Side-chain changes in a minibinder against L-dopachrome isomerase

Target, L-dopachrome isomerase: MPFINSKISTSLTEAQETEIKTRLGQAIQTIPGKSESWLMVGFEPDYKLYFRGSNAEPIAMVEVSVYGSENPSAFSKLTGQICDIFKDVLGIAPDHVYVKYQAVSNWGWNGDNF

Starting binder: NNVDPDFLRMTSVIVRIKELRRAGKFTPGERARLAREFVEAARRYRAKFGTKAQDDLPVAIKLFEIAMAQ

Folding the sequences together gives this model.
Amino acid sequence: MPFINSKISTSLTEAQETEIKTRLGQAIQTIPGKSESWLMVGFEPDYKLYFRGSNAEPIAMVEVSVYGSENPSAFSKLTGQICDIFKDVLGIAPDHVYVKYQAVSNWGWNGDNF
Amino acid sequence: NNVDPDFLRMTSVIVRIKELRRAGKFTPGERARLAREFVEAARRYRAKFGTKAQDDLPVAIKLFEIAMAQ
Repeated sequence: MPFINSKISTSLTEAQETEIKTRLGQAIQTIPGKSESWLMVGFEPDYKLYFRGSNAEPIAMVEVSVYGSENPSAFSKLTGQICDIFKDVLGIAPDHVYVKYQAVSNWGWNGDNF
Repeated sequence: NNVDPDFLRMTSVIVRIKELRRAGKFTPGERARLAREFVEAARRYRAKFGTKAQDDLPVAIKLFEIAMAQ
């Protein structure tokens, strides 16, 4: 179970949103055992973000939650892919993107936890 | 982009079992039919994805077992 939520200082067109969702679905496989099958992707565009005290340039805070154990090596590779996606699709510079990870041991779907 | 149809079948079976239980309509016949549908979809999914199906398949199996036990 992965969840990727992106807080983004800019607006998103439907085309941009769809392209990011598609590329994230491919990229999540970098984490062993994860695939688009359980993936949830969320977007919070027009989000009021400041980095180093400024909002003059586009900013993103990307939050990745995964069921199971931490995998720092896989997380590091996924960070590079996420930064490439946001640069290619939105023109957000990698030095204005945070990606943070949380491994979660309690997850629910359809009314049950596992 | 596209989710595998056998994965979708597995999750739809889990949902259907819980719906029938809530309605008091989870008969032995429905139990047997839905269990066969799940097992066949899981077998096909494992044949296609092997070890790459780590969380996808084991979690679906666990949720199926929970639904069947309730």

All structures and binding effects described here were computed rather than measured, and they may be mistaken.

1. V3→F and T11→S in the binder were expected to lower affinity for the target. V3, in the N-terminal loop, had rested against target S37, and T11, in helix 1, against target W38 and W109. The variant could not be placed reliably. Phenylalanine may have been too bulky, or serine may have lacked a useful methyl group beside the tryptophans. The starting design remained the current lead.

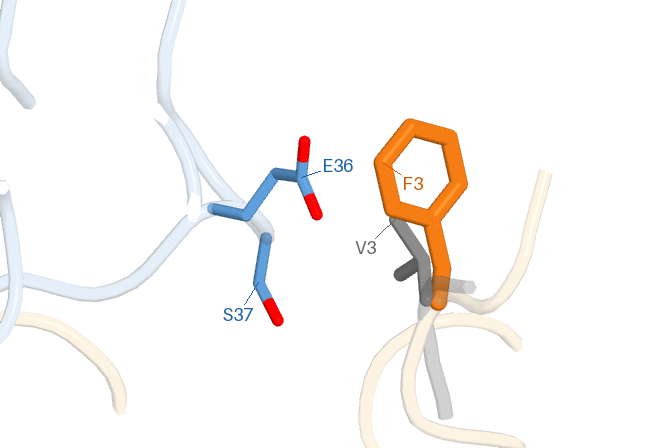
V3→F near target E36 and S37, with the old side chain in gray, the new one in orange and target residues in blue. Only one of the repeated predictions is pictured each time, with dashes for its possible hydrogen bonds; the discussion ignores those that don't recur across predictions.

2. For the binder carrying A60→R, predicted association was strongly disfavored relative to the current lead. A60, in helix 3, had only grazed target W38, and the arginine variant had no dependable bound structure. A long, charged side chain probably could not fit the space that alanine occupied beside the indole ring. Alanine was retained.

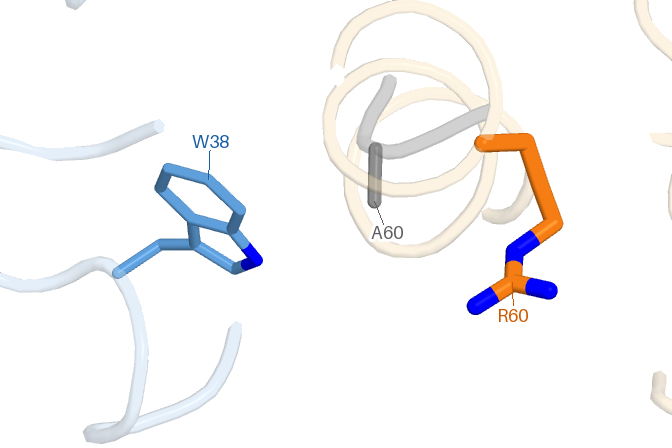
A60→R beside target W38.

3. Where I66→G was made, the binder's predicted affinity slipped. I66, late in helix 3, had lain against target D112, and the variant's position on the target was uncertain. Glycine removes the side chain and tends to destabilize helices, and either effect could have contributed. The change was dropped.

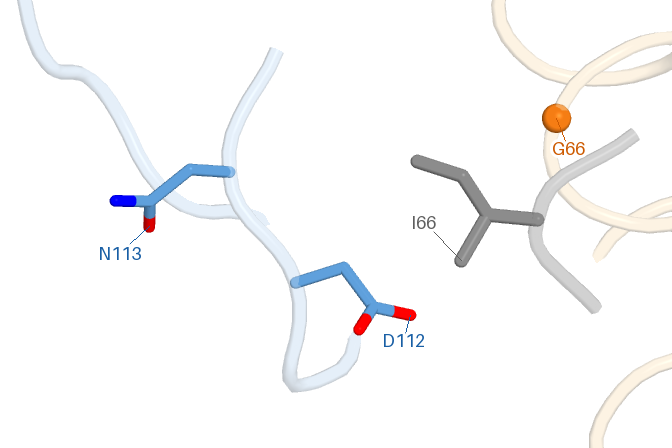
I66→G near target D112 and N113.

4. Two changes were made to helix 1 of the binder, F7→Y and T11→Y, and the computed outcome was a large decline in binding. F7 had covered target S37 and W38, while T11 had met W38 and W109. No reliable complex emerged. The added hydroxyl at position 7 or the much larger side chain at position 11 may have crowded this aromatic patch. Neither was kept.

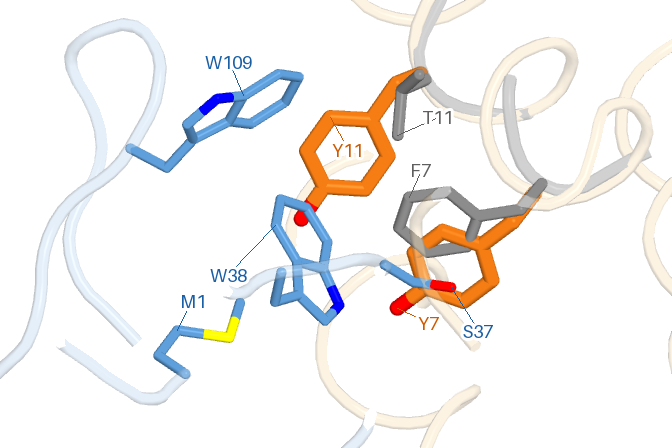
F7→Y and T11→Y, with the variant laid onto the earlier design's pose, near target M1, S37, W38 and W109.

5. I14→L and K18→F, both in binder helix 1, were expected to weaken binding. I14 had sat against target W109. K18 had donated a hydrogen bond to the backbone of target N110 and formed a salt bridge with target D112. The variant's binding mode was unresolved. Phenylalanine can make neither polar interaction, which offered a likely explanation, although the altered branching at position 14 may also have mattered. The current lead stood.

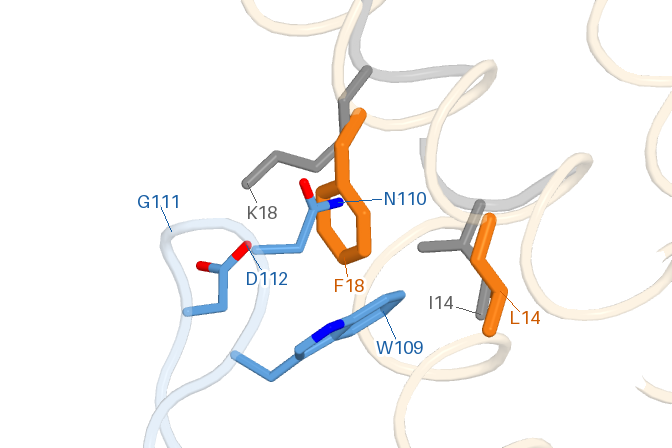
I14→L and K18→F beside target W109, N110, G111 and D112.

6. With D56→W and I66→N in binder helix 3, modelled association was less favorable than for the current lead. D56 had hydrogen-bonded to target S35 and S37, with a further backbone hydrogen bond and close contact at W38. I66 had adjoined target D112. No trustworthy placement was found. Tryptophan seemed poorly suited to replace a compact acceptor among serines, and asparagine gave up nonpolar surface, but their effects could not be separated. Both were discarded.

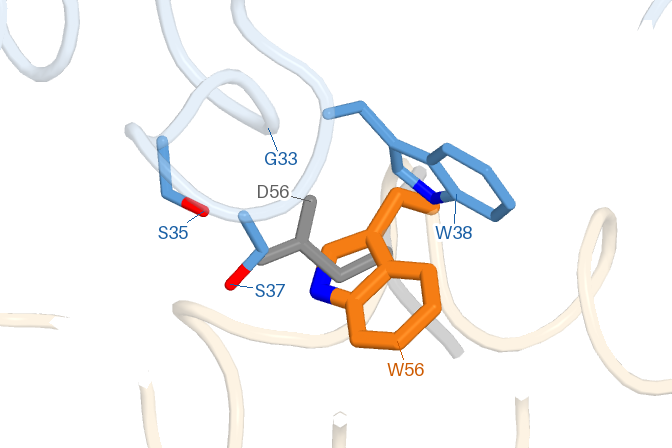
D56→W, with the variant laid onto the earlier design's pose, near target G33, S35, S37 and W38.

7. When V59→P was made in binder helix 3, predicted affinity climbed. Valine had contacted target M1, W38, Y67 and F114, and proline kept these partners except Y67. Elsewhere, binder N2 gained contact with target E36, and binder L63 lost contact with W38. The contacts alone did not explain the gain. Proline's compact, rigid ring may have shaped this part of the helix to suit the nonpolar site. This variant became the current lead.

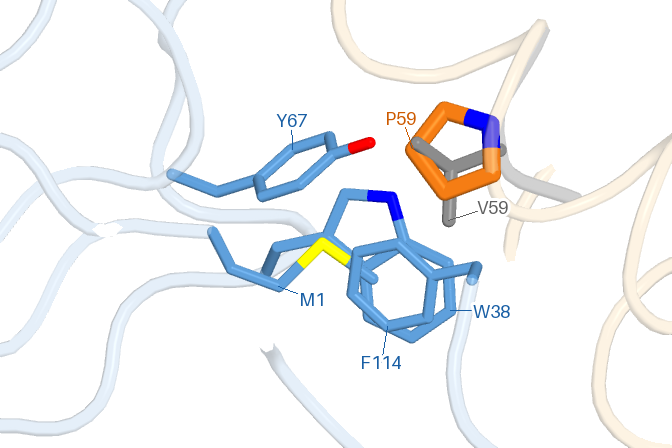
V59→P among target M1, W38, Y67 and F114.

8. The binder next received D55→E and D56→E in helix 3, and the predicted outcome was a decline. D55 had lain against target G33, sharing a backbone-to-backbone hydrogen bond with it, and had formed a salt bridge with target K34. D56 had hydrogen-bonded to target S35 and engaged W38. The variant could not be positioned with confidence. Because glutamate preserves charge while adding a methylene, side-chain reach probably mattered at one or both positions. The aspartates stayed.

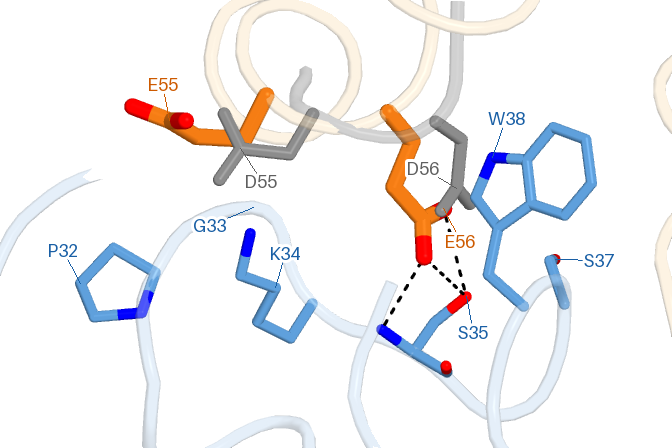
D55→E and D56→E along target P32, G33, K34, S35, S37 and W38.

9. N1→S and A53→Y, both in binder loops, were expected to raise affinity. N1 had made no persistent target contact, and serine only brushed target E36, while binder N2 lost its contact there. A53 had skimmed target G33 and S35, whereas tyrosine lay against Q29 and S35 and hydrogen-bonded to Q29. The ring's broader contact was the more plausible source of the gain, though it was not tested alone. Both changes entered the current lead.

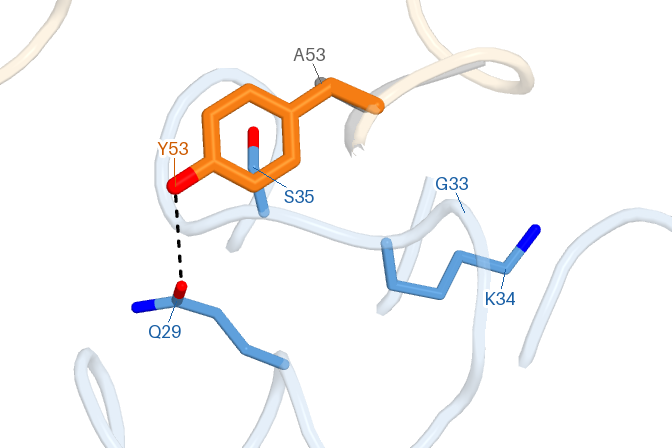
A53→Y near target Q29, G33, K34 and S35.

10. For the binder carrying V3→I and Q54→A, computed association was favored over the current lead. Isoleucine kept valine's contact with target S37 and also reached E36. Position 54, in helix 3, touched target G33 only lightly before and after. A modest extension at position 3 may have improved the fit, and alanine may have favored the helix, but neither could be credited separately. Both were carried forward.

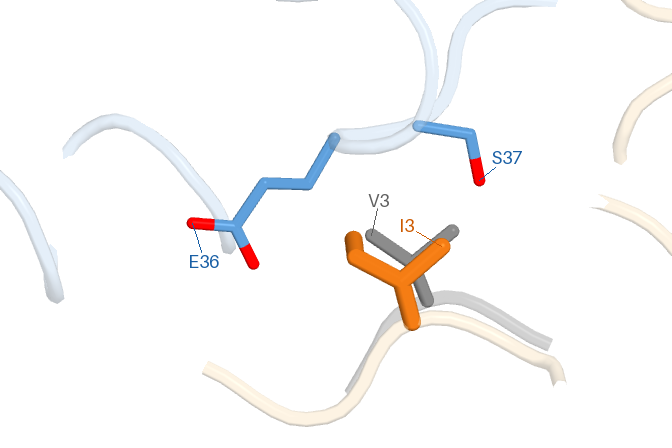
V3→I beside target E36 and S37.

11. Where K18→Y and Y53→A were made, the binder's predicted affinity fell sharply. K18 had bonded to the target's N110 backbone and D112 carboxylate, and Y53 had engaged target Q29 and S35. The variant lacked a reliable bound arrangement. Removing both the positive charge in helix 1 and the ring in the loop probably weakened separate parts of the interface at once. The current lead was unchanged.

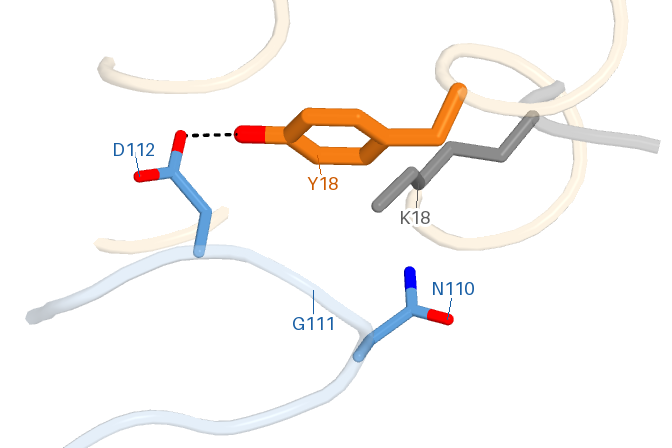
K18→Y near target N110, G111 and D112.

12. A single change, F7→R, was made in binder helix 1, and the modelled outcome was a large loss of binding. Phenylalanine had covered target S37 and W38, but with arginine no convincing complex was obtained. This suggested that the patch needed a nonpolar ring, which a flexible, charged side chain could not replace. F7 was kept.

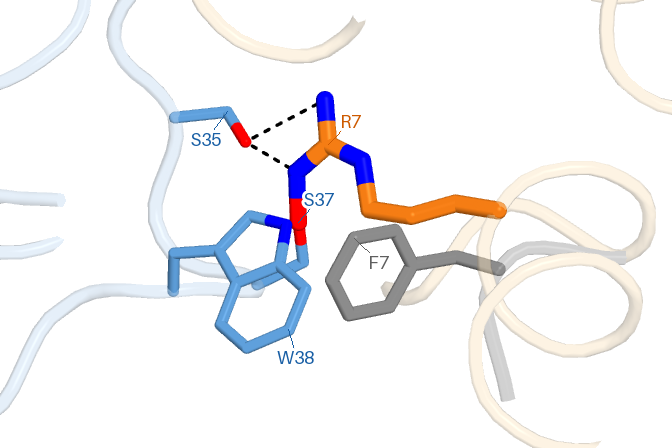
F7→R near target S35, S37 and W38.

13. F7→E and T11→L in binder helix 1 were expected to reduce affinity greatly. The original residues had together spanned target S37, W38 and W109, and the variant's contacts could not be established. As with arginine, a charge at position 7 probably suited the tryptophan surface poorly. Leucine may also have fitted less well than threonine, although position 11 was never changed alone. Neither change was adopted.

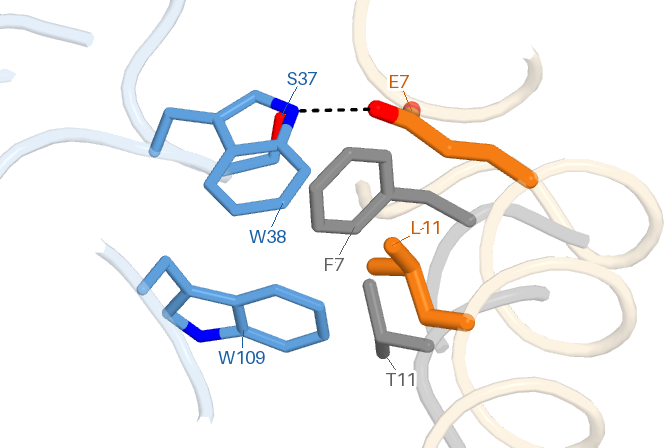
F7→E and T11→L beside target S37, W38 and W109.

14. For the binder carrying P59→T in helix 3, predicted association was far less favorable than for the current lead. Proline by then contacted target M1 and F114, and threonine added W38. Binder D56 gained a hydrogen bond to target S37, binder L63 gained contact with W38 but lost target D112, and binder D55 no longer rested against target K34. The added contacts evidently did not compensate, perhaps because the helix sat differently or the hydroxyl disliked its nonpolar surroundings. Proline was retained.

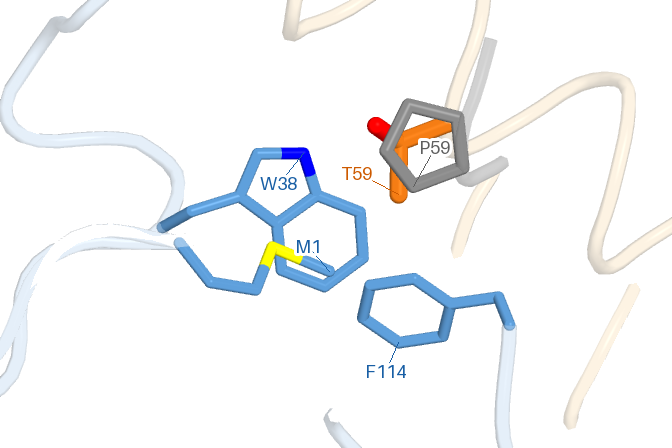
P59→T among target M1, W38 and F114.

15. When P59→V restored the binder's original residue, predicted affinity dropped steeply. Valine contacted target M1, W38 and F114, and binder K62 gained a hydrogen bond to the F114 backbone. Binder L63 again exchanged target D112 for W38. Since valine and threonine behaved alike, polarity alone was an unlikely explanation. Both are β-branched and lack proline's backbone constraint, which pointed to local geometry. The current lead kept P59.

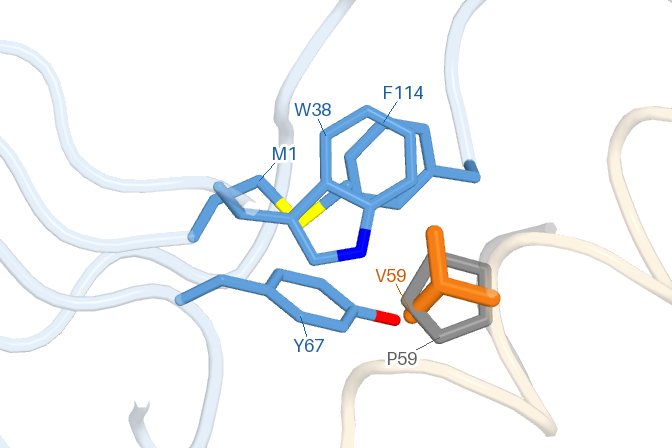
P59→V among target M1, W38, Y67 and F114.

16. The change A54→W was made in binder helix 3, and the computed outcome was a decline. Alanine had scarcely met target G33, whereas tryptophan lay against P32 and G33. Binder D56 and K62 gained hydrogen bonds to target S37 and the F114 backbone, respectively, but binder D55 lost its close fit against G33. The large ring may have disturbed its neighbor's seating on the target loop. Alanine stayed.

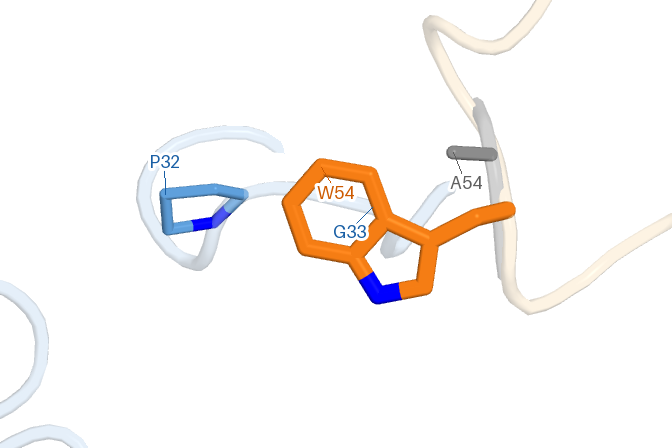
A54→W beside target P32 and G33.

17. K62→L and L63→K in binder helix 3 were expected to lower affinity markedly. K62 had contacted target F114, and L63 had contacted target W109, D112 and F114. Neither replacement held a lasting contact. The binder shifted, with its P58 meeting target M1 and F114 and its A60 meeting F114, while its P59 and I66 lost their partners. A charge in place of leucine at the aromatic surface was a plausible cause, though position 62 may have contributed. The swap was not kept.

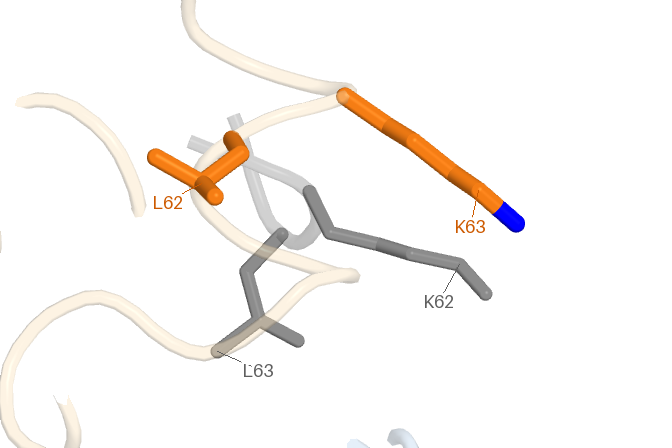
K62→L and L63→K, with the old binder laid onto the new pose and no target residue close enough to be drawn.

18. For the binder carrying V13→I and Y53→F, predicted association was on par with the current lead. Position 13, in helix 1, had no sustained target contact with either side chain. In the loop, phenylalanine preserved the contacts with target Q29 and S35 but lost the hydrogen bond to Q29. This suggested that the ring mattered more than the hydroxyl, provided V13→I had no offsetting effect. The current lead was retained.

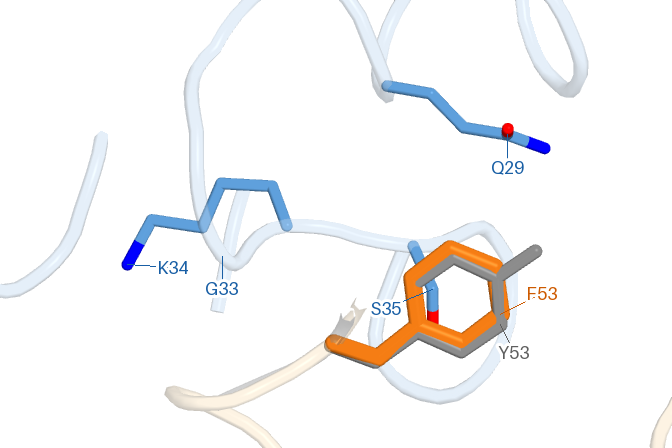
Y53→F near target Q29, G33, K34 and S35.

The best design overall was variant 10, which carried N1→S, V3→I, A53→Y, Q54→A and V59→P. It was predicted to bind far better than the starting design, and its interface was modelled with confidence.

Final binder: SNIDPDFLRMTSVIVRIKELRRAGKFTPGERARLAREFVEAARRYRAKFGTKYADDLPPAIKLFEIAMAQ

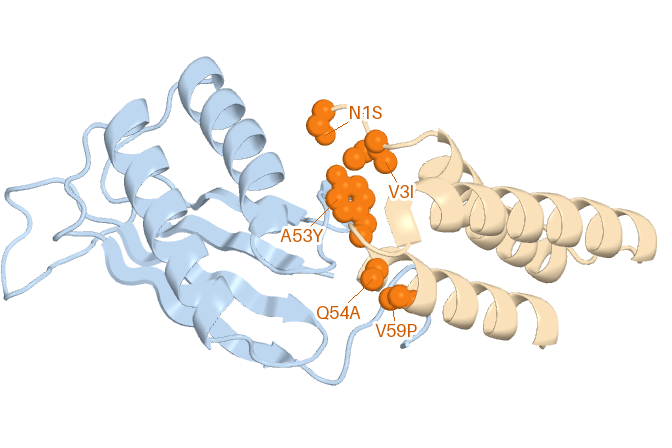
The final complex, with the target in pale blue, the binder in pale orange and side chains that differ from the start as orange spheres.

The predictions favored a binder that covered the target's W38, W109 and F114 with well-fitting, mostly nonpolar side chains: phenylalanine at 7, threonine at 11, isoleucine at 14, valine at 15 and leucine at 63. Proline at 59, against target M1 and F114, had the clearest support, since it was tested alone in both directions. Binder K62 and I66 extended this surface onto target F114 and D112.

Around this core, the favored designs had lysine at 18 for target N110 and D112, and short acidic side chains at 55 and 56 for the target segment from G33 to W38. An aromatic ring at 53, against target Q29 and S35, and isoleucine at 3, against target E36 and S37, accompanied predicted gains. Apart from positions 7, 54, 59, 60 and 66, the evidence came from paired changes or modelled contacts alone.

The predictions argued against charge at 7, large side chains in place of alanine at 54 or 60, valine or threonine at 59, and glycine at 66. Less directly, they disfavored aromatics at 18, longer residues at 55 and 56, and lysine at 63. Added contacts were no guarantee of better predicted binding, and appeared useful only when they left the rest of the interface well seated.